# A Nanobody at the Helical Face of a HigB Toxin

One arginine stood out on this target, because all three binding loops of the starting nanobody reached it. It sat in a helical patch of a HigB family toxin, from a type II toxin-antitoxin system of Verrucomicrobiota.

Target sequence: MVLIVRLIKRSTLREYATRFPKAVRPLDDWARLAVSGAWQNFVETRRMFPHADQIKVKSGRTVTIFNVCGNDFRLITAIHYDKQKIFVLNFLTHAEYSRNTWKNRR

Starting nanobody: QVQLVESGGGLVQAGGSLRLSCAASGSTISTYAMGWYRQAPGKQRDFLAVIDSDGRAYYADSVKGRFTISRDNAKNTAYLQMNSLKVEDTAVYYCAAASSNSLTWTYWGQGTQVTVSS

Computed backbone of the complex, before any changes:
Amino acid sequence: MVLIVRLIKRSTLREYATRFPKAVRPLDDWARLAVSGAWQNFVETRRMFPHADQIKVKSGRTVTIFNVCGNDFRLITAIHYDKQKIFVLNFLTHAEYSRNTWKNRR
Amino acid sequence: QVQLVESGGGLVQAGGSLRLSCAASGSTISTYAMGWYRQAPGKQRDFLAVIDSDGRAYYADSVKGRFTISRDNAKNTAYLQMNSLKVEDTAVYYCAAASSNSLTWTYWGQGTQVTVSS
């Protein structure tokens, strides 16, 4: 069976790129690599994105966080490795991420 | 490739409405995101609205509630309904298209002038 990674809520990336024009190309690059990645687990995800983090949020769900534009932004996702789906959840400046308020959206 | 032609611009009184059209040719827009921008003299091109291929729309705060983006894939056309127009909405309005795989606007129209008089 050939599995193709599905990027859910891609229109949300377009919203982020509109708010932060400097992130257009980095988000494009992230999306292209993510769709082609076919990651089976977080170890494989981190092989492609060495600075990615995986954390558990208030609801008990696990999110995967990617750096975008170096340290400027964080892209918050949920990766369903068994279904080969990536959900785009939020896009935060470094300051917003450091305040931890984004975790309350659960 | 995709050619985009805007229409529906013109002179309108403040408080009035206009509907802009963006007719596409060369390819169907069914798999494209469609966007609207504007540029006033001496200013940078400003984002207004985007509608993706599945119909989800996002707006700049400055026009939210007044402008509505839509698409008609059967007519290969995107629209911008502009209500409650203000003098500061005076600009050249541009349509743009991006494939569903890209955040980069690959195709741009030539623009249509909108002038709002007091």

That arginine was Arg14. Three-letter names refer to target residues unless marked otherwise, edits are always in the binder, and nanobody numbering is simply sequential. Every structure and change in binding here was computed, not measured. Each mutant was built from the best so far, the working design, and compared with it.

## 1. Position 56

We begin in CDR2, with arginine 56 to histidine. The arginine had rested against Ser11.

This mutant showed better predicted binding and became the working design. Histidine kept the contact, so shedding a long, positive side chain near an arginine-rich surface may have helped.

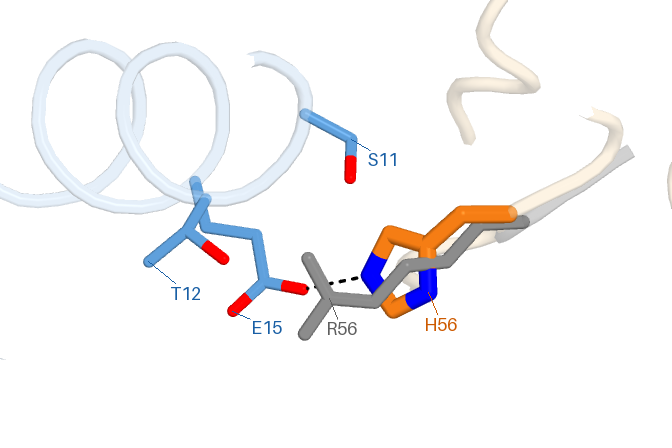
Arginine 56 to histidine near Ser11, Thr12 and Glu15, with the old side chain gray, the new orange and target residues blue. Here and below, any dashes link polar atoms that lie close in one sampled model; some don't hold up in repeat predictions, and the text doesn't count them.

## 2. Positions 100, 101 and 104

CDR3 received serine 100 to glutamate, asparagine 101 to aspartate and threonine 104 to proline. The first two had made backbone hydrogen bonds with Arg10, and threonine had hydrogen-bonded to Asp28.

The predicted interaction was greatly weakened. No reliable placement emerged, leaving the cause unresolved.

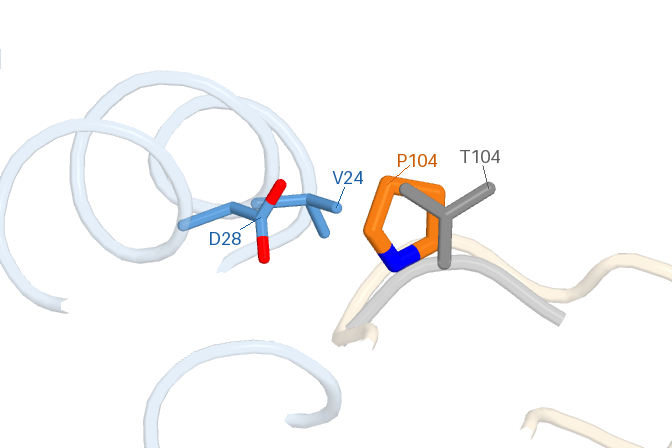
Threonine 104 to proline beside Val24 and Asp28.

## 3. Positions 52, 103 and 104

Next came aspartate 52 to proline, leucine 103 to tyrosine and threonine 104 to proline. Aspartate had touched Ser11 and formed a salt bridge with Arg14. Leucine had nestled among Leu13, Arg14, Leu27 and Asp28, with threonine bonded to Asp28.

The predicted consequence for complex formation was a large loss, with no dependable binding mode. Removing the salt bridge or crowding leucine's niche could explain it.

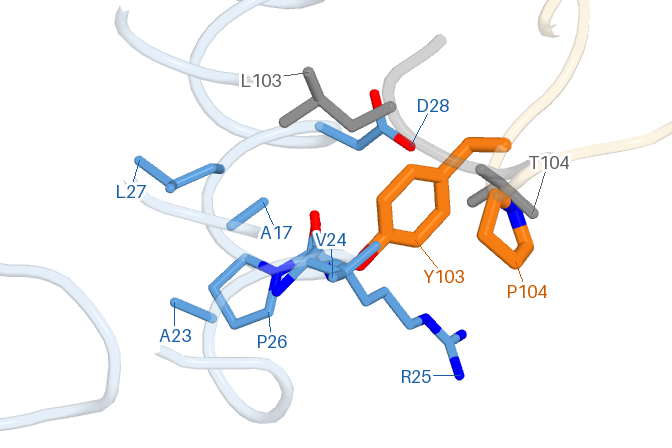
Leucine 103 to tyrosine and threonine 104 to proline, overlaid on the earlier pose near Val24, Leu27 and Asp28.

## 4. Positions 56 and 100

Histidine 56 to serine accompanied serine 100 to glutamate. The old residues had met Ser11 and, through the backbone, Arg10, respectively.

This mutant showed poorer predicted binding. Serine only grazed Ser11, and glutamate merely brushed Arg10 and Arg14, apparently making little use of their opposite charge.

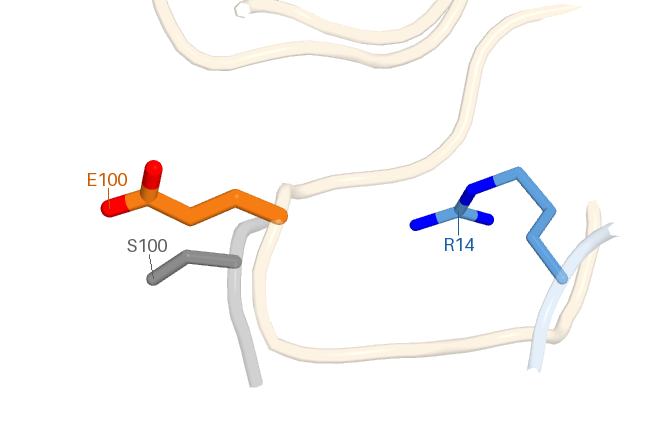
Serine 100 to glutamate beside Arg14.

## 5. Positions 53, 99 and 101

The edits were serine 53 to threonine, serine 99 to glutamate and asparagine 101 to aspartate. Position 53 had lacked lasting contacts, 99 had skimmed Arg14, and 101 had a backbone bond with Arg10.

The modelled interaction was strengthened, and all three edits were kept. The contacts did not explain this: aspartate only brushed Arg10 and Asp28, and the others were unchanged. General attraction between the new acids and the target's arginines was one possibility.

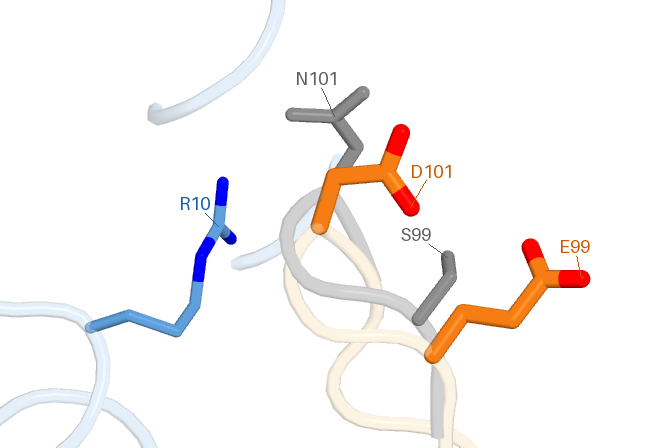
Asparagine 101 to aspartate and serine 99 to glutamate, with Arg10.

## 6. Positions 34, 100 and 104

Methionine 34 to isoleucine, in CDR1, joined serine 100 to glutamate and threonine 104 to proline. Methionine had no regular partner on the target. Serine had lightly touched Arg10 and Arg14, and threonine Val24 and Asp28.

The expected result was a large loss of binding. The complex was too uncertain to read contacts from.

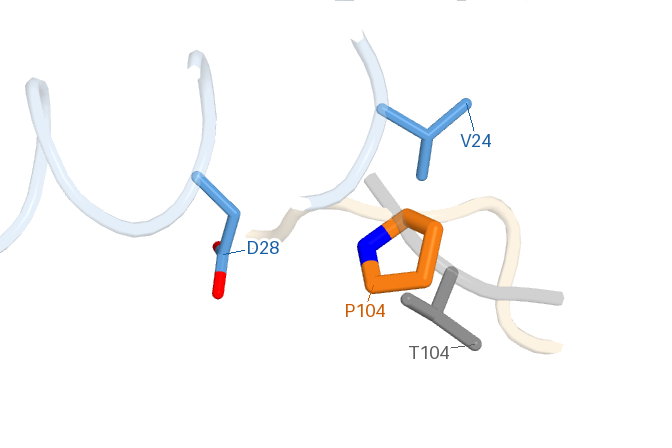
Threonine 104 to proline, with Val24 and Asp28.

## 7. Positions 34 and 100

Here methionine 34 to isoleucine and serine 100 to glutamate came without the proline, replacing the same non-contacting methionine and lightly engaged serine.

Predicted binding was essentially unchanged, as were the contacts at both positions, and the working design stood. The comparison implicated proline 104 in the previous loss, at least in that setting.

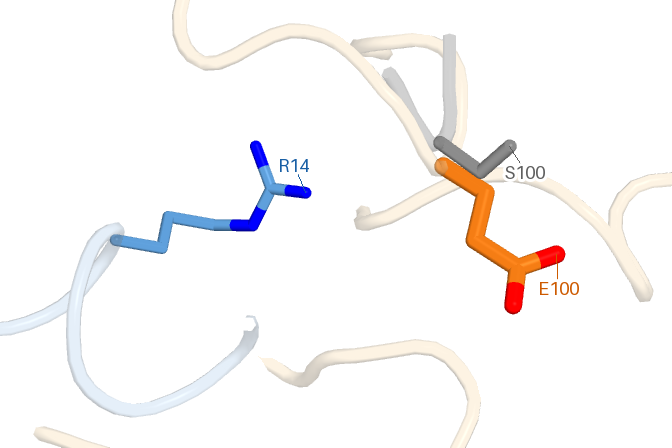
Serine 100 to glutamate near Arg14.

## 8. Positions 29, 56 and 104

This mutant combined isoleucine 29 to leucine, histidine 56 to serine and threonine 104 to proline. Isoleucine, in CDR1, had no persistent contact. Histidine had grazed Ser11 and Glu15, and threonine Val24 and Asp28.

The predicted interaction was strengthened, making this the working design. Leucine 29 stayed off the interface, serine hydrogen-bonded to Ser11, and proline settled against Val24, Arg25 and Asp28. The binder's Asp54 also bonded to Ser11, and its backbone at 99 and 100 to Arg14, while its Leu103 left Ala17.

Both serine 56 and proline 104 had appeared in poorer mutants, so their value seemed to depend on context. Proline stiffens a loop, which may help only when the surrounding residues suit that shape.

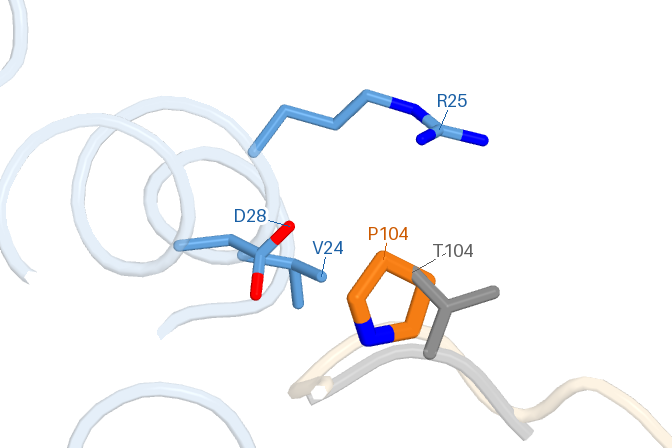
Threonine 104 to proline with Val24, Arg25 and Asp28.

## 9. Positions 50, 52 and 58

CDR2 received valine 50 to tyrosine, aspartate 52 to asparagine and tyrosine 58 to leucine. Valine had touched Arg14, aspartate had supplied the salt bridge, and tyrosine had lain across Glu15, Thr18 and Arg19.

Complex formation suffered a large predicted loss, with no credible arrangement. Giving up both the bridging charge and the ring at 58 was a plausible cause.

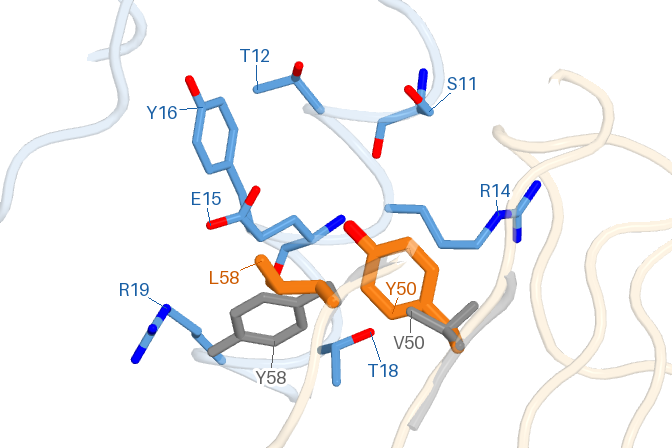
Tyrosine 58 to leucine and valine 50 to tyrosine, overlaid on the earlier pose near Arg14, Glu15, Thr18 and Arg19.

## 10. Positions 58, 100 and 102

We turn to tyrosine 58 to aspartate, serine 100 to alanine and serine 102 to arginine. Tyrosine had covered Glu15, Thr18 and Arg19. Both serines had backbone bonds with Arg14, and serine 100 also with Arg10.

This mutant showed poorer predicted binding. Aspartate retained only the like-charged Glu15, and the backbone bonds from 100 to Arg10 and 99 to Arg14 disappeared. Arginine formed a salt bridge with Asp28 but approached Arg25 and Arg32, so repulsion and lost contacts probably outweighed that bridge.

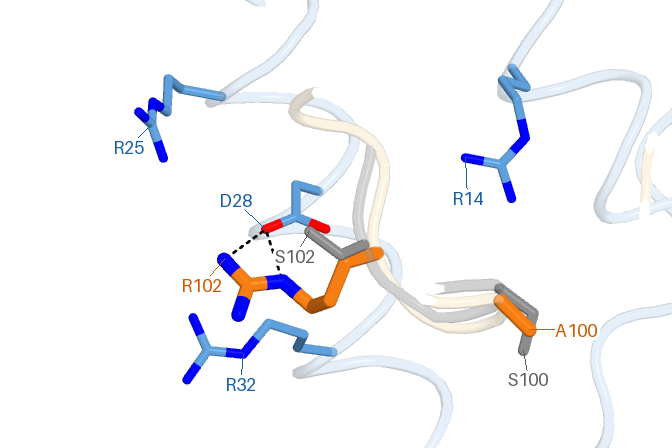
Serine 102 to arginine and serine 100 to alanine, with Arg14, Arg25, Asp28 and Arg32.

## 11. Positions 56, 99 and 101

Serine 56 to arginine, glutamate 99 to serine and aspartate 101 to asparagine restored starting residues. Serine had bonded to Ser11, and the acids, through their backbones, to Arg14 and Arg32, respectively.

The modelled interaction was severely weakened, and the nanobody's position became uncertain. Making the binder more positive likely suited this basic surface badly.

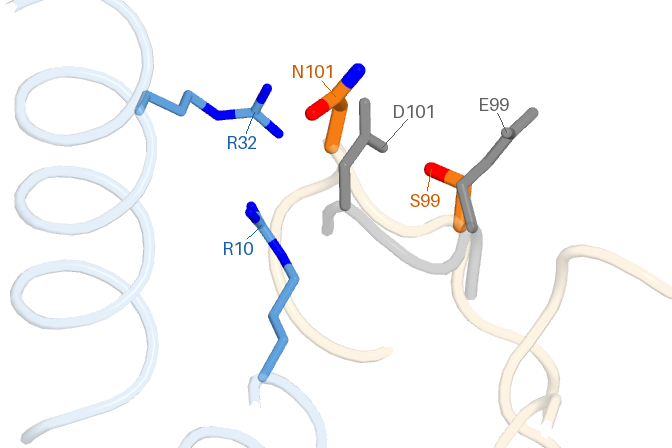
Aspartate 101 to asparagine and glutamate 99 to serine, overlaid on the earlier pose with Arg10 and Arg32.

## 12. Positions 58 and 102

Tyrosine 58 to arginine came with serine 102 to lysine. Tyrosine had spanned Glu15, Thr18 and Arg19, while serine's backbone had engaged Arg14.

The predicted consequence was a large loss, without a trustworthy complex. Both edits added positive charge near target arginines, suggesting repulsion.

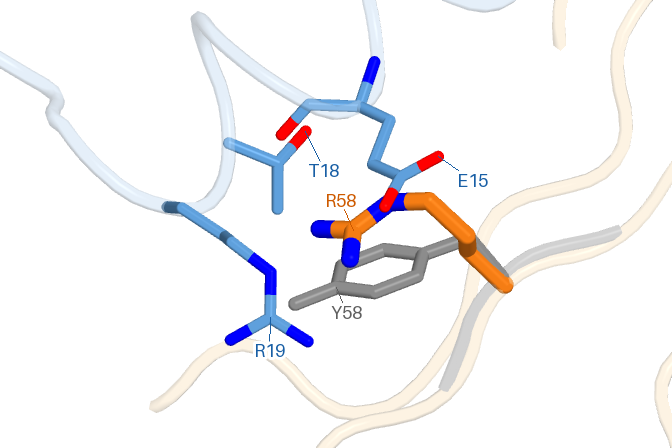
Tyrosine 58 to arginine, overlaid on the earlier pose with Glu15, Thr18 and Arg19.

## 13. Positions 50, 54 and 103

These edits were valine 50 to glutamate, aspartate 54 to histidine and leucine 103 to glutamate. Valine had met Arg14, aspartate had bonded to Ser11, and leucine had filled its niche by Leu13 and Leu27.

This mutant showed far poorer predicted binding and no settled placement. Burying an acid among leucines and beside Asp28 would be costly, though no edit was isolated.

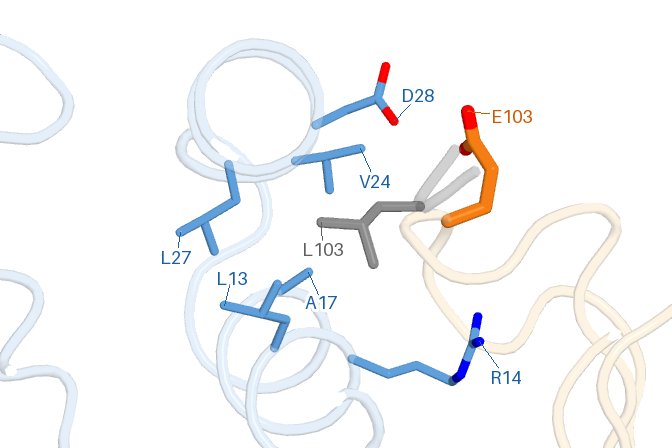
Leucine 103 to glutamate among Leu13, Arg14, Leu27 and Asp28.

## 14. Position 33

Alanine 33 to tyrosine altered a CDR1 residue lying directly against Arg14.

The predicted interaction was greatly weakened, with no convincing fit. The ring probably needed more room than Arg14 left.

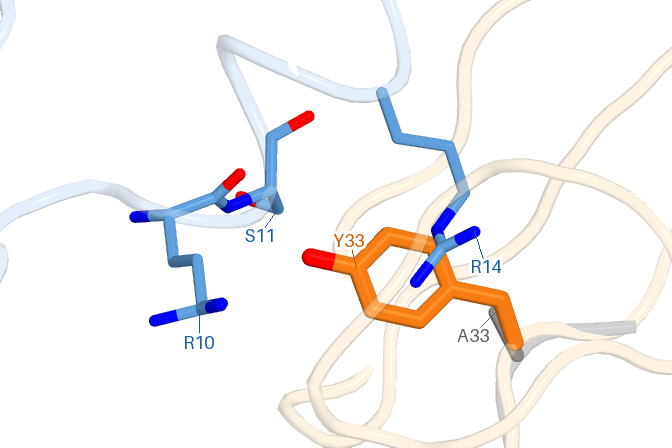
Alanine 33 to tyrosine, overlaid on the earlier pose with Arg10, Ser11 and Arg14.

## 15. Positions 50 and 57

Valine 50 to phenylalanine was paired with alanine 57 to threonine. Valine had touched Arg14, while alanine had no consistent target contact.

The predicted consequence was a gain, and both edits entered the working design. Phenylalanine reached Arg14 and Glu15, and threonine remained unengaged. The binder's Trp105 gained contact with Arg14, while position 100 lost its bond there and 104 left Arg25. Broader packing by the ring was a likely, but not isolated, contributor. Tyrosine here had fared differently, though with other edits and an extra hydroxyl.

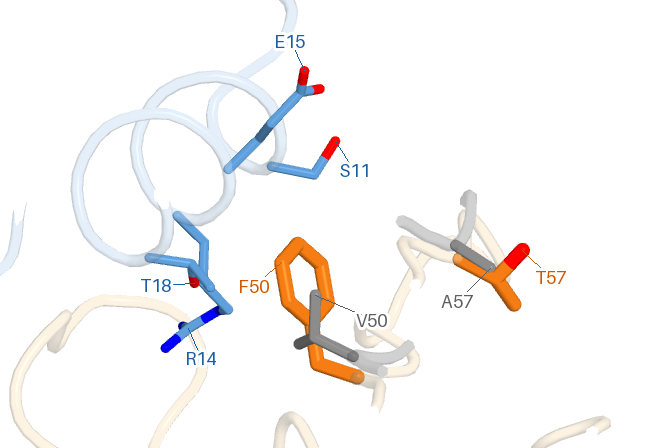
Valine 50 to phenylalanine and alanine 57 to threonine, with Ser11, Arg14, Glu15 and Thr18.

## 16. Position 50

Phenylalanine 50 to aspartate replaced the ring lying against Arg14 and Glu15.

This mutant showed much poorer predicted binding. Aspartate hydrogen-bonded to Thr18 but abandoned both earlier contacts, suggesting that this spot preferred nonpolar packing to an acid near Glu15.

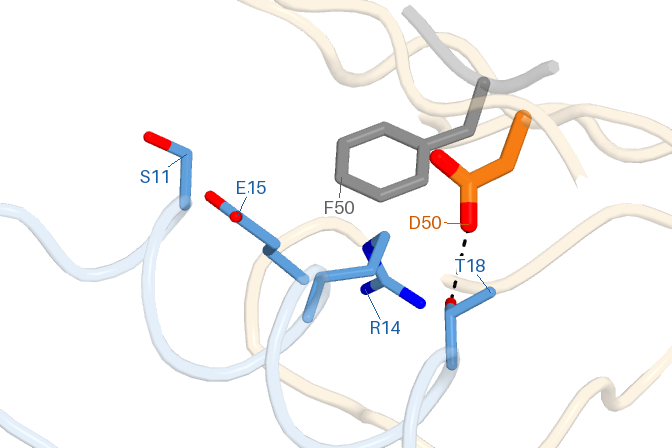
Phenylalanine 50 to aspartate near Arg14, Glu15 and Thr18.

## 17. Positions 56 and 98

Serine 56 to lysine accompanied alanine 98 to glycine. Serine had bonded to Ser11, and alanine, in CDR3, had skimmed Arg14.

The modelled interaction was sharply weakened, leaving no reliable structure. Lysine may have been repelled by nearby Lys9, or glycine may have loosened the loop.

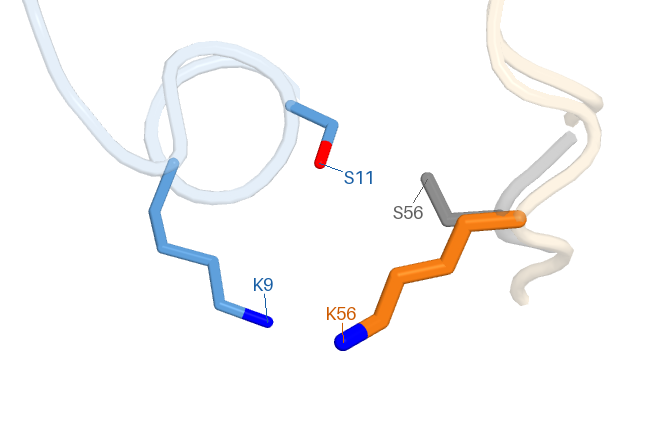
Serine 56 to lysine, overlaid on the earlier pose with Lys9 and Ser11.

## What the target asked for

The best design was mutant 15, with a confidently modelled interface and far better predicted binding than the start. It had acquired Leu29, Phe50, Thr53, Ser56, Thr57, Glu99, Asp101 and Pro104, all binder residues.

Final nanobody: QVQLVESGGGLVQAGGSLRLSCAASGSTLSTYAMGWYRQAPGKQRDFLAFIDTDGSTYYADSVKGRFTISRDNAKNTAYLQMNSLKVEDTAVYYCAAAESDSLPWTYWGQGTQVTVSS

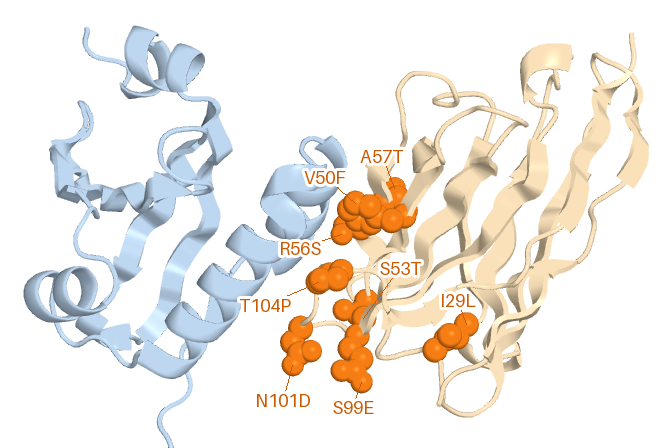
The final complex, with the target pale blue, the binder pale orange and side chains differing from the start as orange spheres.

The predictions favored enclosing Arg14 with a small residue at binder position 33, phenylalanine at 50, a salt-bridging aspartate at 52, tryptophan at 105 and the CDR3 backbone. Aspartate 54 and serine 56 supplied hydrogen bonds to Ser11, while tyrosine 58 and framework phenylalanine 47 covered Thr18. Leucine 103 filled the niche by Leu13 and Leu27, with proline 104 against Val24 and Asp28 helpful only in some settings, if at all by itself.

Acids at 99 and 101 were favored as part of a group, but negative charge was not welcome everywhere. The predictions argued most directly against bulk at 33 and aspartate at 50. Combined edits also cautioned against acids at 58 or 103, and positive side chains at 56, 58 or 102.